Q: The target is 5-carboxymethyl-2-hydroxymuconate Delta-isomerase from an unclassified Streptomyces: MPHITIDYSADLDDAFDRRGFAAELHPLVARTISTSAAACKTRLRRVGETLVGEEAADTPLVHITVALMPGRTPEVRALLTESVLALLAEHLKPADGIRVETSVETREIDPSYRKS

The starting design is a 63-residue minibinder: MVLAVIRSLGFGEEDYYDLLNVYLFYKENPEEYLKRYGGYFSKEEFRALVRAFDEEEERRRRQ

Here is the predicted structure of the unmutated complex.
């Protein structure tokens, strides 16, 4: 059931191997938190503008949220966020001198969740 | 049978491990589960899910 949302700066269109990342992401999530790759659903959301910090710099961002059923420990969830962050770095190839800011979090899905 | 109960809850076979993790958390932390996560299923649904996993666990232990 994991629902994964990837918000990425439009400036990364040519620097972020999104399909290659997703192909490795689902198996990584499955083995890390004891789910199946078949249960993972990823949404890629292209963000037109990003404004970072005090100077409102146009630093590219990638932020990932993994929404989970309950039952995983904080330690497992931290291992997942660290592992996803490392995998993400392998799939980002920005131009020389460009730093991409990346972050990953988990959330427990709301108790109202139903699927079909 | 666990898969039949999982489908009755609107989940698929791919969700087996996610629901197994819910069950395992409940077995180790029943009060915390009910406090924080008791809204995910009706009482009847959750009892059916727990019974299904308990029966599966018991079959494994007899092997």
């Amino acid at each position: 059931m994991p629902h994964i949302t990837i918000d990425y700066s439009a400036d990364l269109d040519d620097a972020f191997d999104r399909r290659g990342f997703a192909a490795e992401l689902h198996p990584l999530v499955a083995r890390t938190i004891s789910t199946s790759a078949a249960a993972c659903k990823t949404r890629l959301r292209r963000v037109g503008e990003t404004l970072v910090g005090e100077e409102a710099a146009d630093t590219p961002l990638v932020h990932i949220t993994v929404a989970l059923m309950p039952g995983r420990t904080p330690e497992v969830r931290a291992l997942l966020t660290e592992s996803v962050l490392a995998l993400l770095a392998e799939h980002l190839k920005p131009a020389d001198g460009i730093r991409v800011e990346t972050s990953v979090e988990t959330r427990e899905i709301d108790p109202s969740y139903r699927k079909s | 049978m666990v898969l039949a109960v999982i489908r009755s809850l609107g989940f698929g076979e791919e969700d087996y491990y996610d629901l197994l993790n819910v069950y395992l958390f409940y077995k180790e932390n029943p009060e915390e589960y009910l406090k924080r996560y008791g809204g995910y299923f009706s009482k009847e649904e959750f009892r059916a899910l727990v019974r299904a996993f308990d029966e599966e666990e018991e079959r494994r232990r007899r092997q």

How does it sit?

A: Its second helix lies across a site made mostly of target loops. Binder Glu14 and Asp15 pair with target Lys115, while binder Asp18 pairs with target Arg72. Further along, binder Tyr40 rests against target Met69, Pro70 and Ile109 through Pro111. All structures and outcomes here are computed; none of these binders has been made or assayed.

Q: What happens to the binder with aspartate in place of Phe11, tyrosine in place of Asp18 and lysine in place of Arg36?

A: It is less likely to bind, by the model, so the start remains the working design. No reliable pose emerges. Possible costs are Phe11's packing against target Tyr113 and Lys115, and Asp18's salt bridge and hydrogen bonds.

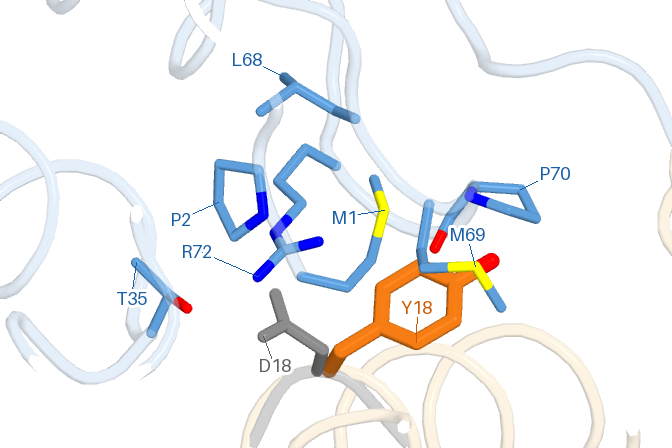
Tyrosine in place of Asp18, overlaid on the earlier pose near target Met1, Thr35 and Arg72, with the old side chain gray, the new orange and the target blue. Throughout, dashed lines are the polar contacts of just the one model drawn; a bond that most other predictions lack is treated as absent in the text.

Q: And glutamine in place of Asp15, with methionine in place of Val22?

A: The model makes binding less likely and cannot place this variant confidently. Glutamine lacks the charge that pairs with target Lys115, and methionine may crowd target Met69 and Pro70.

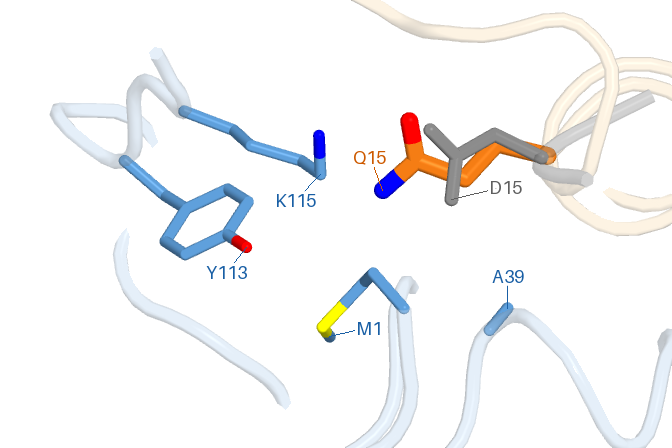
Glutamine in place of Asp15, near target Met1 and Lys115.

Q: What about tyrosine in place of Phe11, valine in place of Asn21 and tyrosine in place of Phe25?

A: This variant is far more likely to bind, by the model, and becomes the working design. Both rings keep their partners, while position 21 trades a hydrogen bond to target Ser34 for added packing on target Gly71. Binder Gly39 and Tyr40 gain backbone hydrogen bonds, though Glu14 loses its salt bridge. The binder may seat better overall, but no single substitution can be credited.

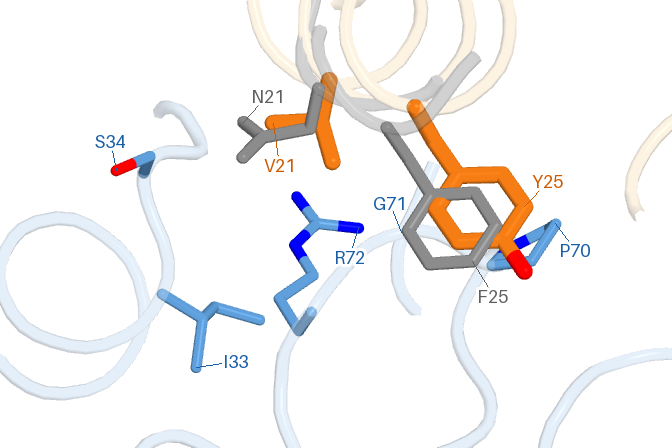
Valine in place of Asn21 and tyrosine in place of Phe25, near target Ser34, Gly71 and Arg72.

Q: Proline in place of Tyr11, and phenylalanine in place of Leu19?

A: Binding is predicted to be far less likely, and the pose is uncertain. Proline removes the aromatic ring lying against target Tyr113 and restricts the loop; phenylalanine may be too bulky beside target Met69.

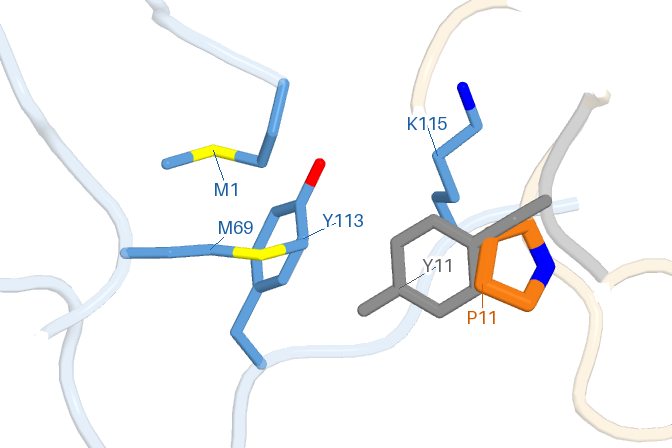
Proline in place of Tyr11, near target Tyr113 and Lys115.

Q: How does alanine in place of Val21 fare with phenylalanine in place of Tyr40?

A: By the model, that variant is much less likely to bind. Alanine hardly reaches target Gly71 and Arg72, where valine packs. Phenylalanine keeps most of the ring's contacts but has no hydroxyl to bond with the backbone of target Ile109.

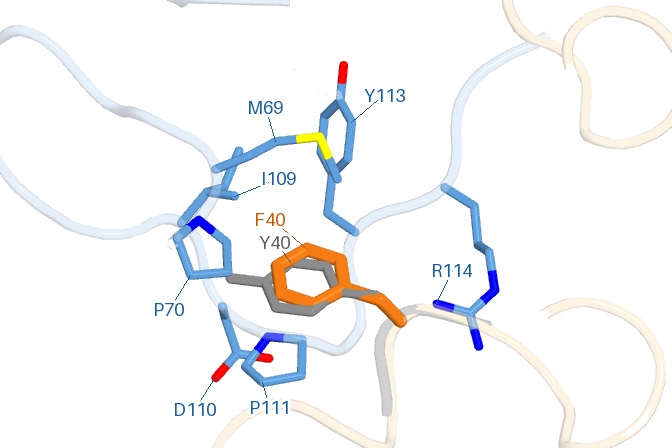
Phenylalanine in place of Tyr40, near target Met69, Ile109 and Pro111.

Q: Tryptophan in place of Gly10, glutamine in place of Tyr25 and alanine in place of Tyr37?

A: Together they make binding far less likely in the model. Tryptophan adds contacts with target Arg114 and Lys115, and glutamine still meets target Gly71. However, alanine gives up target Pro70 and Glu108, and binder Asp15 loses its salt bridge. Which change matters most is unclear.

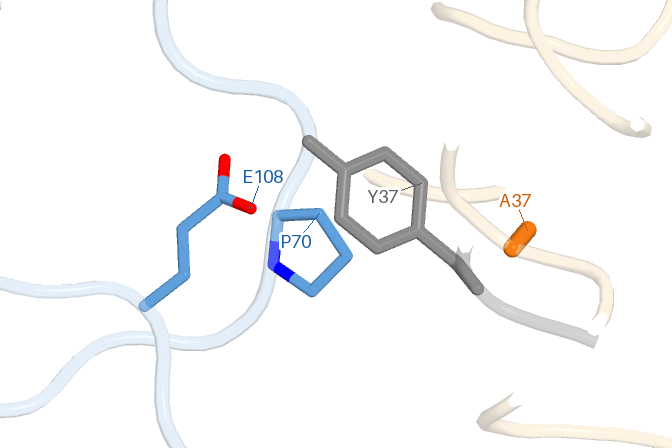
Alanine in place of Tyr37, near target Pro70 and Glu108.

Q: What of glutamate in place of Leu9, tyrosine in place of Gly12 and serine in place of Tyr17?

A: The model finds it far less likely to bind and offers no dependable pose. Positions 9 and 12 only graze the target beforehand, so altered binder shape or lost packing between Tyr17 and target Thr35 may be responsible.

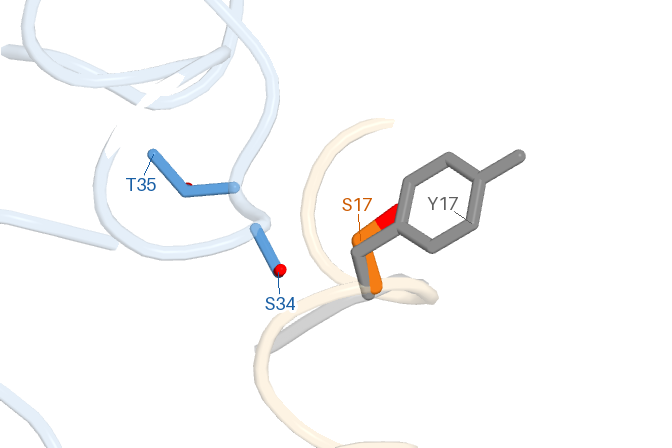
Serine in place of Tyr17, near target Ser34 and Thr35.

Q: And alanine in place of Val21, with glutamate in place of Arg47?

A: This one is less likely to bind, by the model. Position 47 makes no lasting target contact either way, which points toward the packing lost at 21. The drop is smaller than when alanine accompanies phenylalanine at 40, suggesting that Tyr40's hydroxyl matters too.

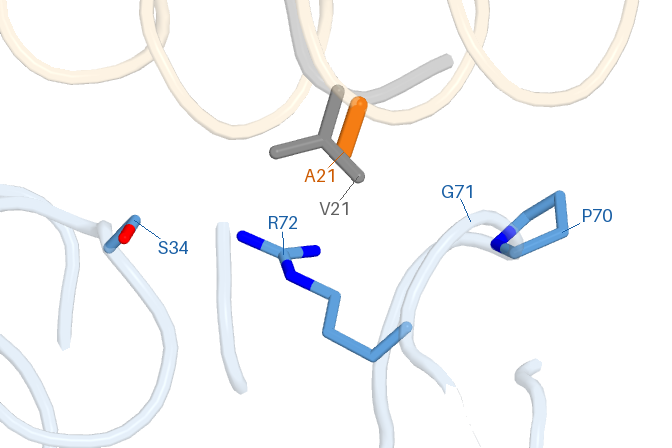
Alanine in place of Val21, near target Gly71 and Arg72.

Q: Threonine in place of Gly12, aspartate in place of Glu14 and lysine in place of Arg36?

A: The prediction is that binding becomes much less likely. Threonine gains a hydrogen bond to target Lys115, but the shorter acid at 14 loses target Ser36 and Ala38, and binder Tyr40 comes away from target Met69 and Asp110. Those losses may outweigh the gains.

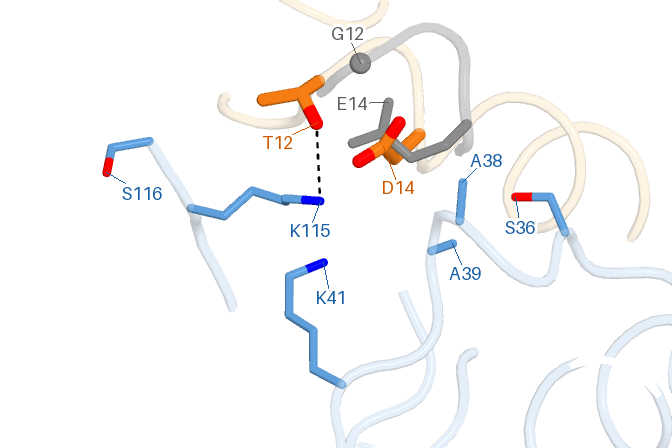
Aspartate in place of Glu14 and threonine in place of Gly12, near target Ser36, Ala39 and Lys115.

Q: What comes of phenylalanine in place of Tyr17 and isoleucine in place of Tyr25?

A: A variant far less likely to bind, by the model. Without a trustworthy pose, contacts cannot explain it, though branched isoleucine may fit target Gly71 less well than a flat ring.

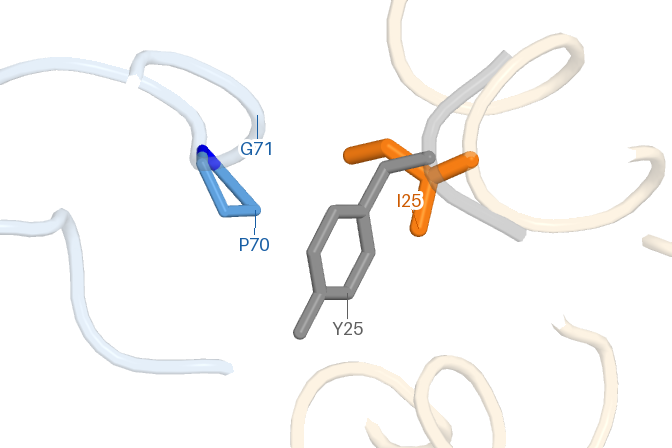
Isoleucine in place of Tyr25, near target Pro70 and Gly71.

Q: Tryptophan in place of Tyr11, with proline in place of Gly38?

A: The model rates binding far less likely. The larger ring gains target Met1 and Met69 but leaves target Lys115, while proline only brushes target Pro111. Binder Asp18 and Val21 each lose some packing, so the helix may be nudged out of position.

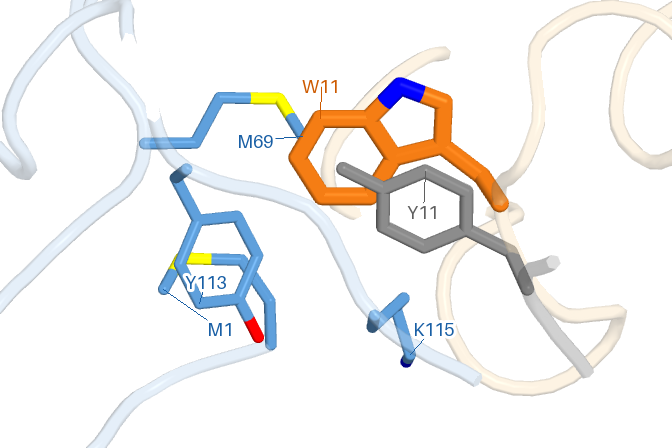
Tryptophan in place of Tyr11, near target Met1, Met69, Tyr113 and Lys115.

Q: How about leucine in place of Val21 and tryptophan in place of Arg36?

A: They leave the binder less likely to bind, by the model. Leucine keeps valine's partners. Tryptophan settles on target Pro70, where arginine has little target contact, while binder Leu19 loses target Met69 and binder Tyr37 loses target Glu108. The added bulk may disturb its neighbors.

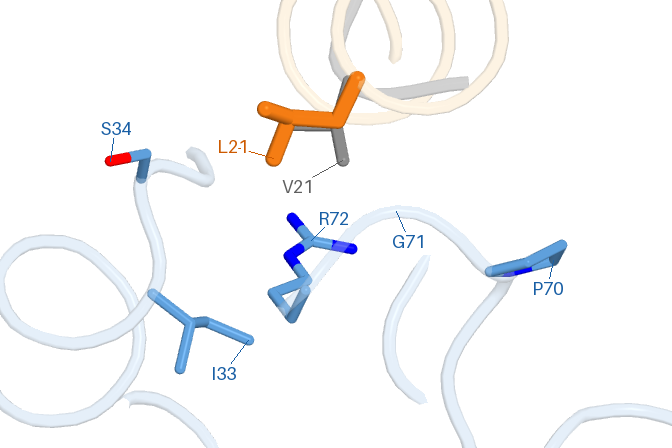
Leucine in place of Val21, near target Gly71 and Arg72.

Q: And leucine in place of both Tyr17 and Val22?

A: By the model, binding is more likely, and this becomes the working design. Leu17 keeps target Thr35 and adds target Ser34, while position 22 shifts from target Met69 to Pro70. Binder Tyr11 and Asp15 also reach target Met1, and binder Glu14 regains its salt bridge. The leucines may fit these loops more closely.

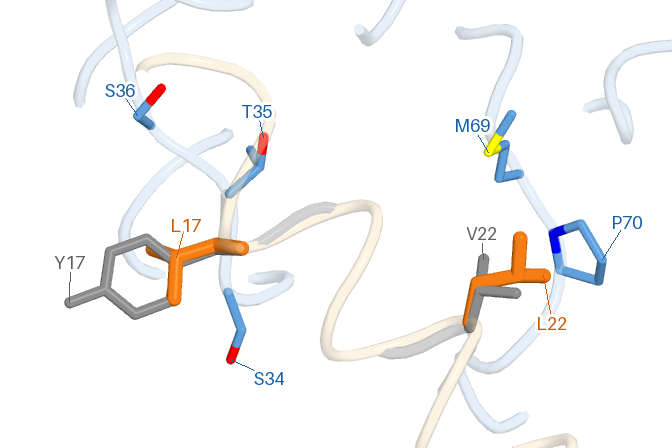
Leucine in place of Tyr17 and Val22, near target Ser34, Thr35, Met69 and Pro70.

Q: Glutamate in place of Tyr37, with proline in place of Gly38?

A: The variant is more likely to bind in the model and takes over as the working design. Position 37 loses target Pro70 and Glu108, and binder Glu14's salt bridge goes again. But binder Tyr25 and Arg36 now pack against target Pro70, the arginine also reaching target Pro111. Proline scarcely meets the target and may instead stiffen the loop, though it also appears in a poor variant alongside tryptophan at 11.

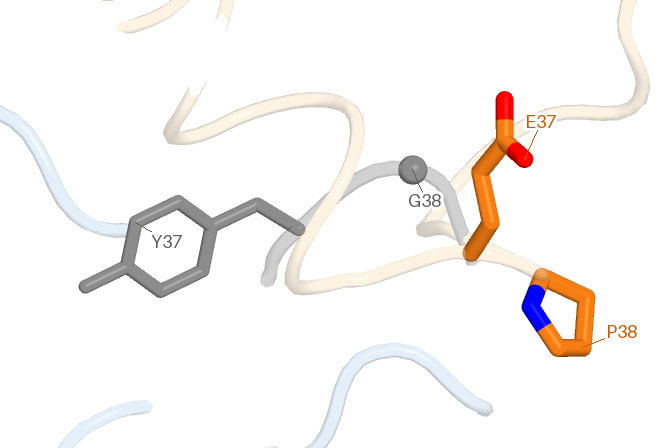
Glutamate in place of Tyr37 and proline in place of Gly38, with the old binder overlaid on the new pose.

Q: What about tyrosine in place of Asp15, valine in place of Leu19 and aspartate in place of Leu22?

A: Binding is far less likely, by the model, with no settled pose. Tyrosine cannot form the salt bridge to target Lys115, valine may fall short of target Met1, and aspartate would put charge against the target's nonpolar Pro70.

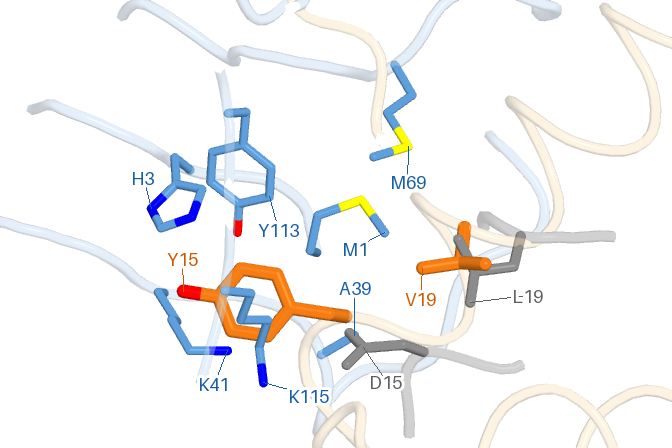
Tyrosine in place of Asp15 and valine in place of Leu19, overlaid on the earlier pose near target Met1 and Lys115.

Q: Tyrosine in place of Leu9, and phenylalanine in place of Asp18?

A: The model judges this much less likely to bind and cannot position it reliably. Leu9 is peripheral, so suspicion falls on position 18, where phenylalanine cannot replace the hydrogen bonds to target Met1 and Thr35 or the salt bridge to target Arg72.

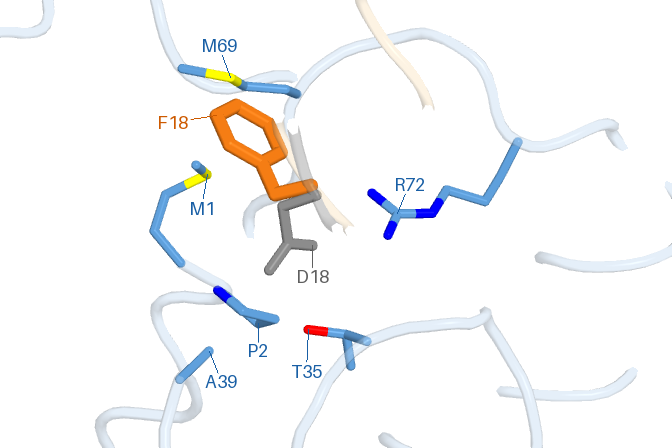
Phenylalanine in place of Asp18, overlaid on the earlier pose near target Met1, Thr35 and Arg72.

Q: Which design comes out best overall?

A: The one carrying Tyr11, Leu17, Val21, Leu22, Tyr25, Glu37 and Pro38, which by the model is far more likely to bind than the start: MVLAVIRSLGYGEEDYLDLLVLYLYYKENPEEYLKREPGYFSKEEFRALVRAFDEEEERRRRQ

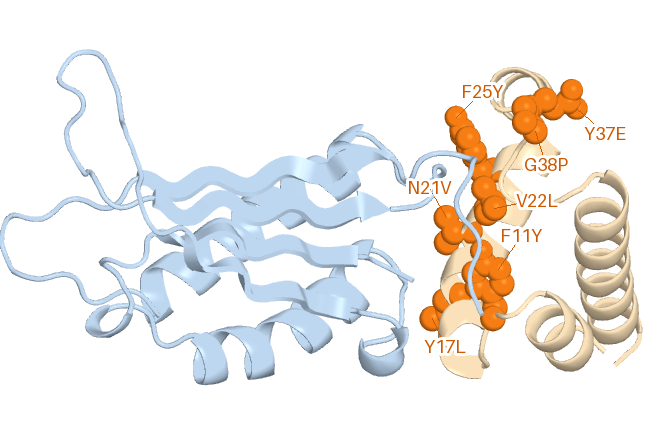
The final complex, with the target pale blue, the binder pale orange and side chains that differ from the start as orange spheres.

Q: What does this target want from a binder?

A: The predictions favor acids at binder positions 15 and 18, facing target Lys115 and Arg72, and glutamate's reach at 14. Along the same helix they favor moderate nonpolar side chains, Leu17, Val21 and Leu22, against the target's loops. Tyrosine suits binder positions 11, 25 and 40, the last combining broad packing with a hydrogen bond to the target's backbone, whereas binder Tyr37 is dispensable.

They disfavor aromatic rings replacing the acids at 15 and 18, proline or tryptophan at 11, alanine at 21 and aspartate at 22. Because every variant combines substitutions, each of these preferences is an inference.